# Side-chain replacements in a minibinder against a YbaK domain protein

The target is a bacterial YbaK/aminoacyl-tRNA synthetase-associated domain-containing protein.

Target sequence: MTQRMGKEEVIAFLHDGGCEFEIVEHEAVFTMEGMEALNLPFGEEVVKNLFLRDDKKRNYYLVVMPEDKPANLKELRTKLEARPLRFASEDDLAQYLGLRGGAVSPFGVLNDEDAAVQVVFDEELRGYRGLGVHPNDNTATLHVALDDMVRIIESHGNSMRFVELSRPEPEE

Starting binder: SRRVERILEKLEPFYVIAFKKTYEHLGPDVEDENVFQYALQFMWNFAFVFAKDEAETMEVMVEVEEYMKENFARLKRLGLQ

Folding the sequences together gives this model.
Amino acid sequence: MTQRMGKEEVIAFLHDGGCEFEIVEHEAVFTMEGMEALNLPFGEEVVKNLFLRDDKKRNYYLVVMPEDKPANLKELRTKLEARPLRFASEDDLAQYLGLRGGAVSPFGVLNDEDAAVQVVFDEELRGYRGLGVHPNDNTATLHVALDDMVRIIESHGNSMRFVELSRPEPEE
Amino acid sequence: SRRVERILEKLEPFYVIAFKKTYEHLGPDVEDENVFQYALQFMWNFAFVFAKDEAETMEVMVEVEEYMKENFARLKRLGLQ
């Protein structure tokens, strides 16, 4: 295996590629207030990343979507035309994305040597100025344009698509 | 070890938080298998904050996973409140 793409490697990769980005580095020790207490300048554009597999362990999906939108796995299954979906294991994260828990990020694709992971973006993210994501490490948060993220993933060779995911009706 | 035990004490209030955030992220109708696995990912994130390195985090997470298995019904109930 070549060098794992961790925090410093992702940051260097972005610099070398001429990608504009913001970065906030934060201490390894977080309080209960977590990410909200960081008060990131792009906090409303921090996204969540779900690493899923089908029930037969044949297809693996990295779903990137707004943090405040509930992920309906049955809707995802239908829109992906997939078999029933499950969260991938910690061993799968390490094997496919070179990640240990809590650091799930689309930059994990840079560790996917066989380009096996299918990347899925929520269409809603097209309205964001950039995506708040980790550089494969929980001690920093990047803000990177969606177009740059798409280019990186496509250049790495992974399949990639956009899917429209619904928001539930507000109770109020 | 004593350091691991201190970390586990610091993590104690985060189990319910992890389950609440899991139901926020996935909705209330999610299957138990997926609730467990996704909540476990939050606990990995919290453990990384308190542990000094990856090896210590892995040691802590053995105990966290056992705790979650033993307390799943209670944590699910509290997460859905």
């Amino acid at each position: 295996m070549t060098q794992r793409m961790g925090k410093e490697e992702v940051i260097a990769f972005l610099h070398d590629g001429g990608c504009e980005f913001e970065i906030v580095e934060h201490e390894a020790v977080f309080t209960m207030e977590g990410m909200e207490a960081l008060n990131l300048p792009f906090g409303e554009e921090v996204v969540k990343n779900l690493f899923l597999r089908d029930d037969k362990k044949r297809n693996y999906y990295l779903v990137v979507m707004p943090e405040d939108k509930p992920a309906n796995l049955k809707e995802l299954r239908t829109k992906l035309e997939a078999r029933p979906l499950r969260f991938a294991s910690e061993d799968d994260l390490a094997q496919y994305l070179g990640l240990r828990g809590g650091a799930v990020s689309p930059f994990g694709v840079l560790n996917d040597e066989d380009a096996a992971v299918q990347v899925v973006f929520d269409e809603e993210l097209r309205g964001y100025r950039g995506l708040g994501v980790h550089p494969n490490d929980n001690t920093a948060t990047l803000h990177v344009a969606l177009d740059d993220m798409v280019r990186i993933i496509e250049s790495h060779g992974n399949s990639m698509r956009f899917v429209e995911l619904s928001r539930p009706e507000p109770e109020e | 070890s004593r350091r691991v035990e201190r970390i586990l004490e610091k993590l104690e209030p985060f189990y319910v938080i992890a389950f609440k955030k899991t139901y926020e992220h996935l909705g209330p109708d999610v299957e138990d298998e997926n609730v467990f696995q996704y909540a476990l990912q939050f606990m990995w994130n919290f453990a990384f904050v308190f542990a000094k390195d990856e090896a210590e985090t892995m040691e802590v997470m053995v105990e966290v996973e056992e705790y979650m298995k033993e307390n799943f019904a209670r944590l699910k109930r509290l997460g859905l409140q």

All structures and binding effects here are computed, and only experiments could confirm them.

## Step 1: p.Asn34Asp

The p.Asn34Asp variant's predicted binding is on par with that of the starting design, which remains the template. In binder helix 2, Asn34 rests against target Leu73 and Phe87 and hydrogen-bonds to the Phe87 backbone. Aspartate keeps the Phe87 contacts and trades Leu73 for a salt bridge to target Arg86, so gain and loss may cancel.

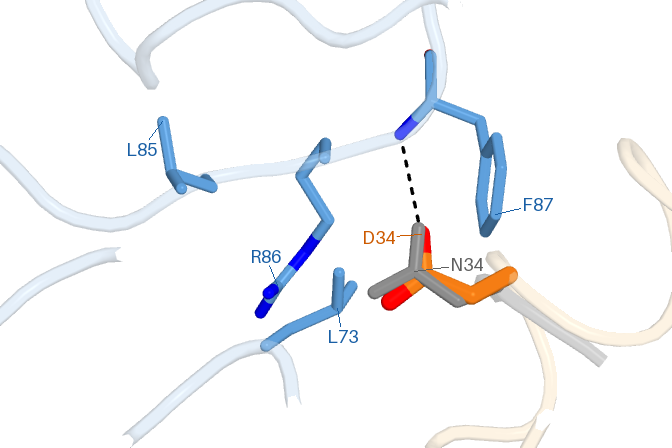
p.Asn34Asp (old side chain gray, new orange) with target Leu73, Leu85, Arg86 and Phe87 (blue). These views use one predicted model apiece and draw its polar contacts as dashes; the text counts only contacts that most of the models share.

## Step 2: p.Asn45Gly

When p.Asn45Gly is applied, binding is expected to strengthen, and this variant becomes the template. Asn45, in binder helix 2, sits against target Gly102, whereas glycine only grazes target Phe30, Gly101 and Gly102. Removing the side chain probably lets the helix fit more comfortably against that glycine loop.

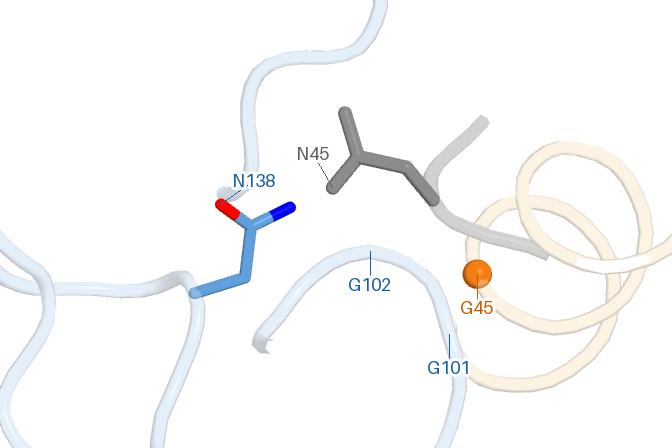
p.Asn45Gly with target Gly101, Gly102 and Asn138.

## Step 3: p.Leu26Ala

The p.Leu26Ala variant loses predicted affinity and is dropped. Both residues reach target Phe87 from binder helix 1, but alanine presumably covers less of the ring. A salt bridge elsewhere, from binder Glu54 to target Arg100, also disappears.

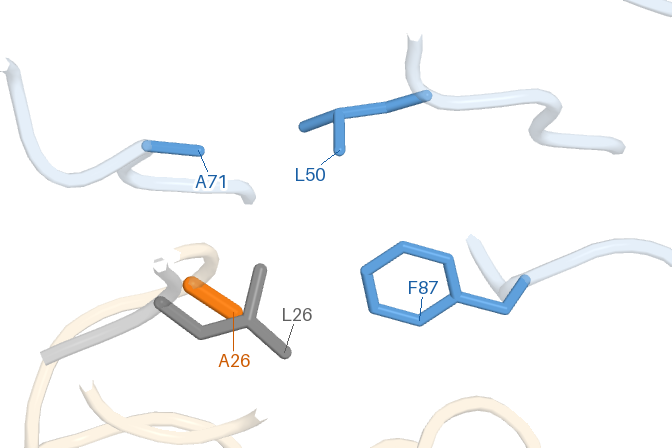
p.Leu26Ala with target Leu50, Ala71 and Phe87.

## Step 4: p.Asn34Asp

Assessed now on the Gly45 template, p.Asn34Asp gives far weaker predicted binding, so Asn34 keeps its place against target Leu73 and Phe87. The variant cannot be placed reliably on the target. A charge beside hydrophobic residues may be costly, but the contacts do not explain why the same replacement is tolerated alongside binder Asn45.

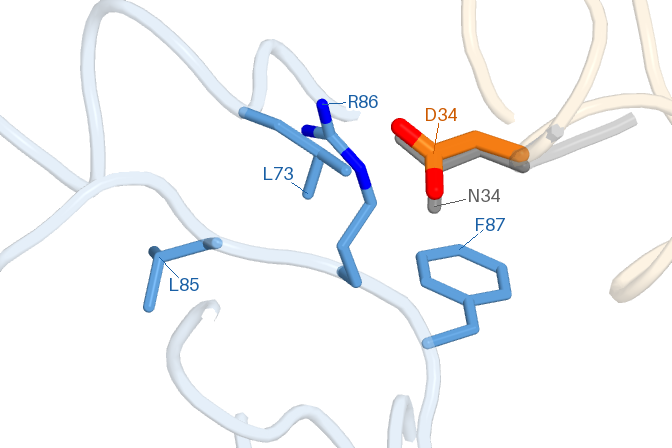
p.Asn34Asp with target Leu73, Leu85, Arg86 and Phe87.

## Step 5: p.Trp44Tyr

With p.Trp44Tyr, binding is expected to persist about unchanged, and the template keeps tryptophan. Trp44, in binder helix 2, lies against target Glu90 and Arg100, while tyrosine retains only Glu90. A smaller aromatic ring seems sufficient here.

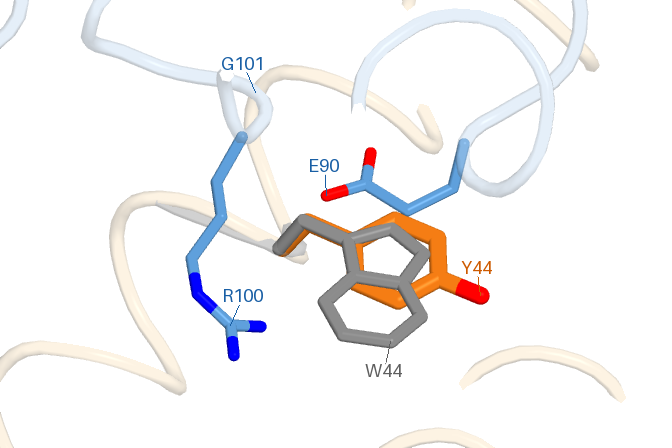
p.Trp44Tyr with target Glu90, Arg100 and Gly101.

## Step 6: p.Leu40Pro

The p.Leu40Pro variant suffers a large loss of predicted affinity and is discarded. Binder Leu40 only brushes target Glu90, yet proline leaves no credible bound structure. The likely cause is distortion of helix 2, since proline lacks the amide hydrogen needed for helical hydrogen bonding.

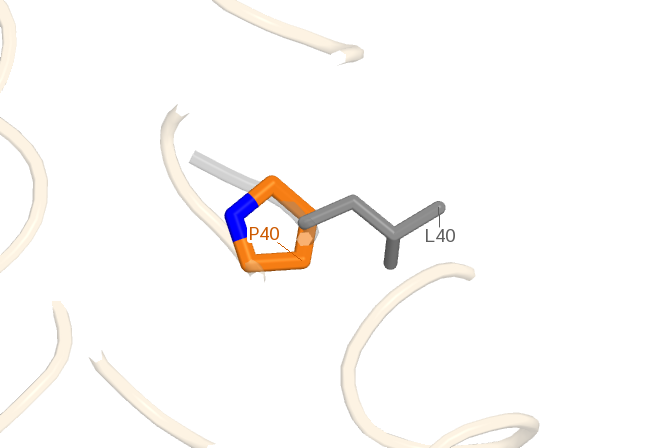
p.Leu40Pro, with no target residue near enough to draw.

## Step 7: p.His25Met

For p.His25Met, computed binding is far weaker than the template's, so histidine stays. His25, in binder helix 1, leans on target Lys48, and its backbone hydrogen-bonds to that lysine and to the backbone of target Ala71. Methionine yields no dependable complex. The polar ring may hold this backbone in position in a way a flexible, nonpolar chain cannot.

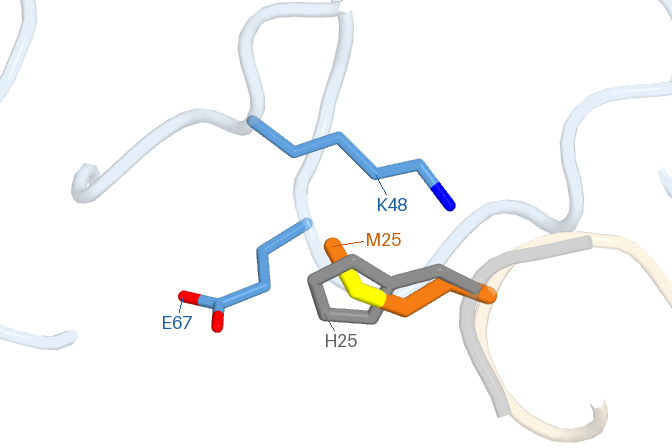
p.His25Met with target Lys48 and Glu67.

## Step 8: p.Leu26Pro

When p.Leu26Pro is applied, binding is predicted to weaken sharply, and the template stands. Binder Leu26 contacts target Phe87, while the proline variant's placement is uncertain. Proline probably disturbs helix 1 just where binder His25 makes its backbone hydrogen bonds.

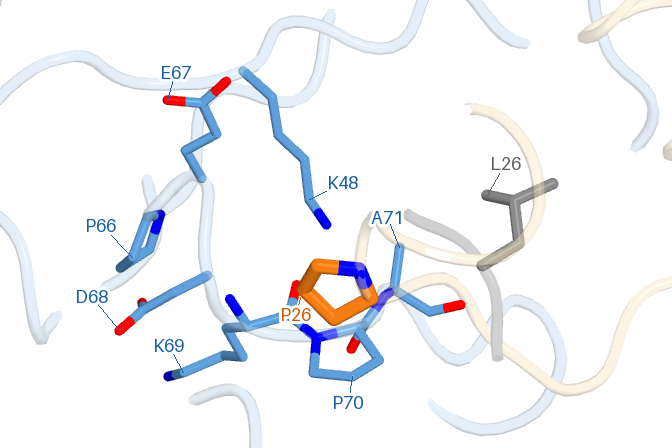
p.Leu26Pro overlaid on the template's pose, with target Lys48 and Pro66 through Ala71.

## Step 9: p.Glu24Arg

The p.Glu24Arg variant gains predicted affinity and becomes the template. Glu24, in binder helix 1, hardly reaches target Met32 and Pro70. Arginine lies against Met32 and forms a salt bridge with target Glu67, and binder Phe14 picks up target Phe30. Either the added packing or the reversed charge could contribute.

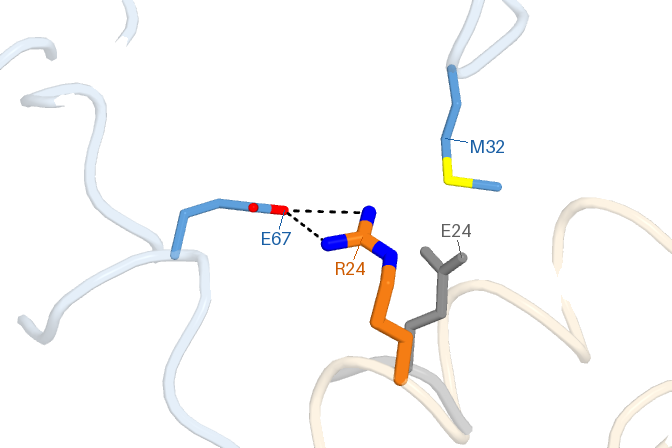
p.Glu24Arg with target Met32 and Glu67.

## Step 10: p.Tyr38Asp and p.Gln41Asn

Assessed together, p.Tyr38Asp and p.Gln41Asn give far weaker modelled binding, and neither is kept. In binder helix 2, Tyr38 covers target Leu50 and Phe87, while Gln41 touches target Leu93 and hydrogen-bonds to the backbone of target Ala88. No reliable complex emerges for the variant. Aspartate may suit the hydrophobic patch poorly and asparagine may be too short, but this step cannot separate the two.

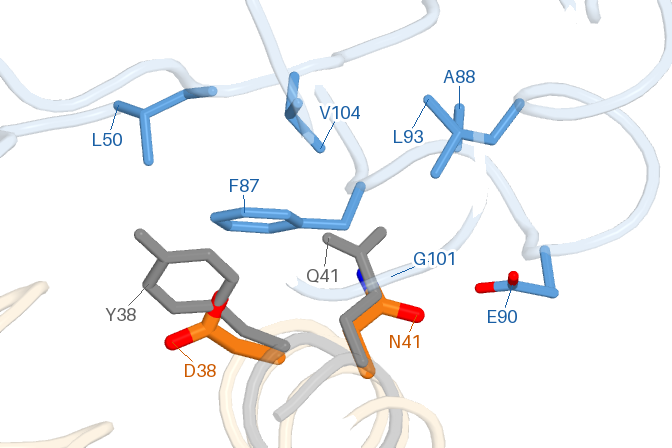
p.Tyr38Asp and p.Gln41Asn with target Leu50, Phe87, Ala88, Glu90, Leu93, Gly101 and Val104.

## Step 11: p.Arg24Leu and p.Phe48Ser

With p.Arg24Leu and p.Phe48Ser applied, binding is expected to strengthen, and both enter the template. Binder Leu24 keeps the contact with target Met32 but gives up the salt bridge to target Glu67, which also loses its hydrogen bond with binder His25. At position 48 of binder helix 2, neither residue contacts the target consistently, though binder Trp44 gains packing against target Arg100 and Gly101. Neither replacement can be credited alone, but the salt bridge looks dispensable.

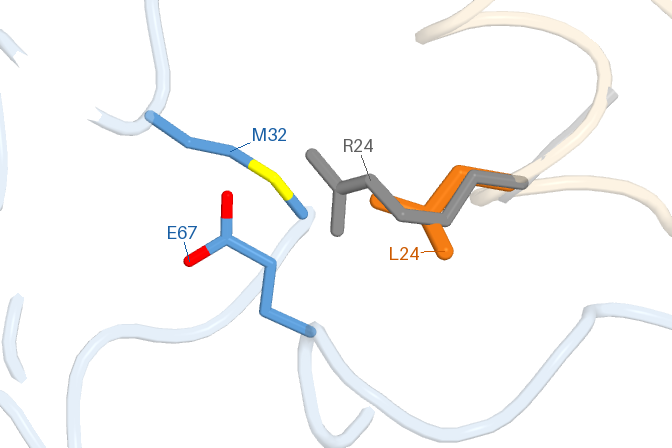
p.Arg24Leu with target Met32 and Glu67.

## Step 12: p.Leu26Phe

The p.Leu26Phe variant loses much of its predicted affinity and is set aside. Binder Leu26 fits against target Phe87, whereas phenylalanine gives no trustworthy bound arrangement. Since alanine and proline also fare worse, this site appears to need leucine's size and shape as well as its hydrophobicity.

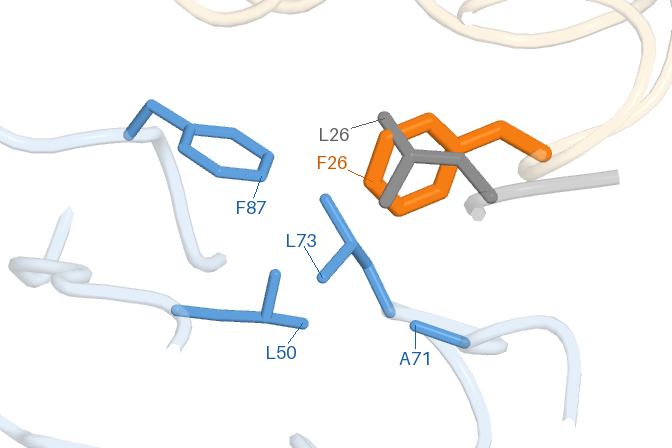
p.Leu26Phe with target Leu50, Ala71, Leu73 and Phe87.

## Step 13: p.His25Gln

For p.His25Gln, predicted binding is weaker than the template's, so binder His25 remains. Glutamine preserves the packing against target Lys48 and the backbone bond with target Ala71, and it hydrogen-bonds to target Lys48 and Glu67. Polarity may be why it does better than methionine, but these contacts do not explain its shortfall against histidine.

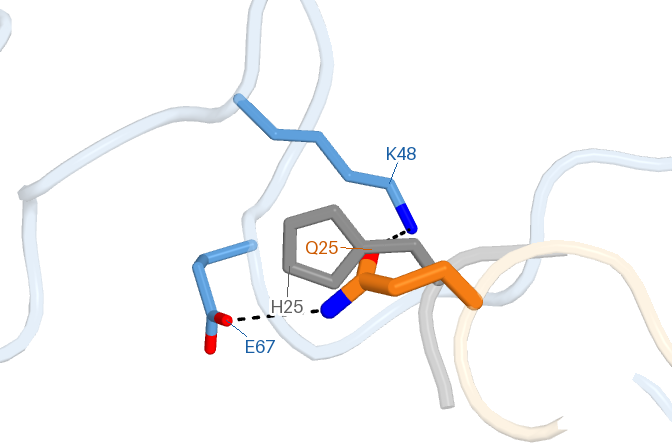
p.His25Gln with target Lys48 and Glu67.

## Step 14: p.Phe14Tyr

When p.Phe14Tyr is applied, computed binding stays about the same, and the template is unchanged. Either ring reaches from binder helix 1 to target Phe30, so the extra hydroxyl apparently adds little.

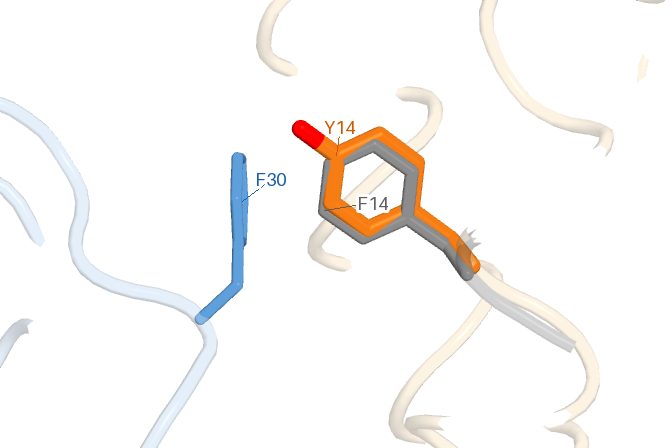
p.Phe14Tyr with target Phe30.

## Step 15: p.Tyr38Val

The p.Tyr38Val variant drops steeply in predicted affinity and is not kept. Binder Tyr38 spans target Leu50 and Phe87, while valine leaves the binding mode unresolved. Valine is hydrophobic, but it is short and less suited to helices, which suggests that the ring's reach matters.

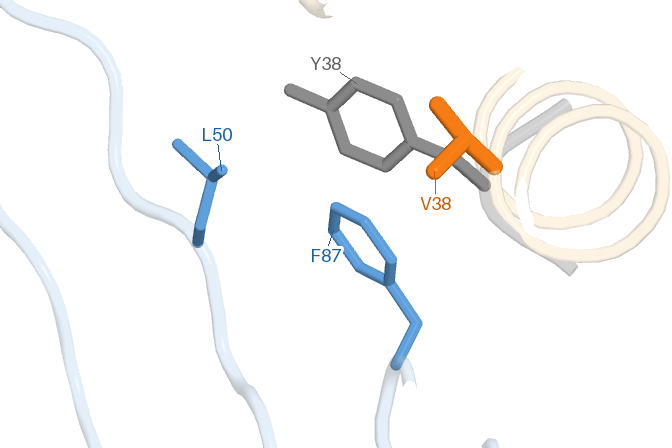
p.Tyr38Val with target Leu50 and Phe87.

## Step 16: p.Val49Gly

Modelled binding of p.Val49Gly is stronger than the template's, and the replacement is carried forward. Val49, in binder helix 2, presses on target Phe30, whereas glycine only skims target Ala28 and Val29. Elsewhere, binder Gln41 gains a backbone-to-backbone hydrogen bond with target Gly102, binder Ser48 hydrogen-bonds to target Asn138, and binder Phe50 meets target Val29. Losing the side chain plausibly lets the helix settle closer.

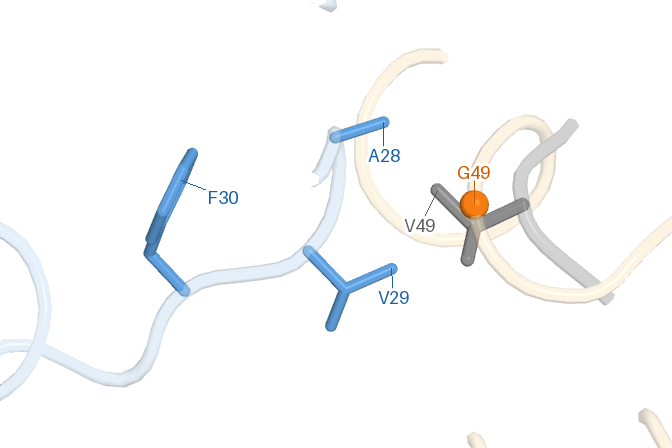
p.Val49Gly with target Ala28, Val29 and Phe30.

## Step 17: p.Ser48Tyr

With p.Ser48Tyr, binding is expected to weaken, so serine stays. Binder Tyr48 exchanges the hydrogen bond to target Asn138 for packing against target Arg100, and binder Ile17 gains contact with target Met32. These additions apparently do not make up for losing a small polar residue in a close-fitting spot.

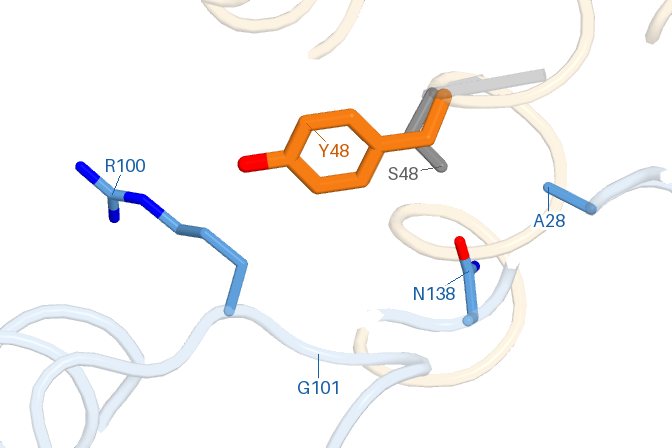
p.Ser48Tyr with target Ala28, Arg100, Gly101 and Asn138.

## The design with p.Glu24Leu, p.Asn45Gly, p.Phe48Ser and p.Val49Gly

The template from step 16 is the best overall, with far better predicted binding than the start and a confidently modelled interface.

Final sequence: SRRVERILEKLEPFYVIAFKKTYLHLGPDVEDENVFQYALQFMWGFASGFAKDEAETMEVMVEVEEYMKENFARLKRLGLQ

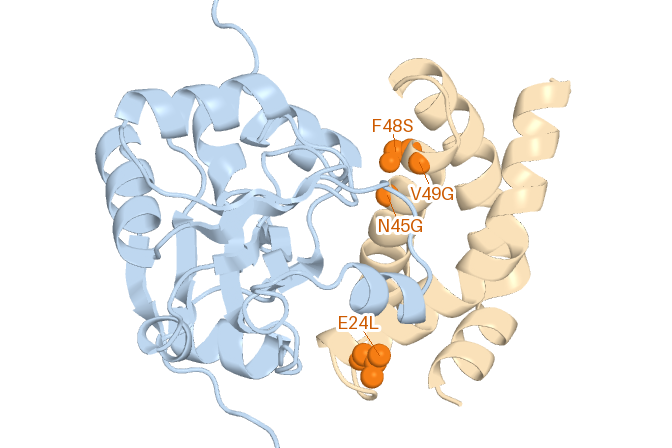
The whole final complex, target pale blue and binder pale orange, with side chains that differ from the start as orange spheres.

## What this target wants from a binder

The predictions favor a closely fitted cluster around target Phe87, made of binder Leu26, Asn34, Gln37 and Tyr38. Position 26 prefers a medium aliphatic chain, 34 is safer as a neutral amide, and 38 seems to need a large ring that also reaches target Leu50. Beside them, binder His25 is the preferred partner for target Lys48 and Ala71.

Further along binder helix 2, the predictions favor small residues: glycine at 45 and 49 and serine at 48. In the final model, the backbones of binder Gln41 and Gly45 hydrogen-bond to target Gly102 and Gly101 respectively, while binder Gly45 and Ser48 both engage target Asn138.

Binder positions 14 and 44 accept either aromatic residue tried, and 24 does well with a chain able to reach target Met32. Binder Glu33 and Glu54 form salt bridges with target Arg86 and Arg100, though their importance is untested.

The predictions argue against proline in the binder's contacting helices, resizing Leu26, shrinking Tyr38, replacing His25, or adding bulk where helix 2 meets the target's loops.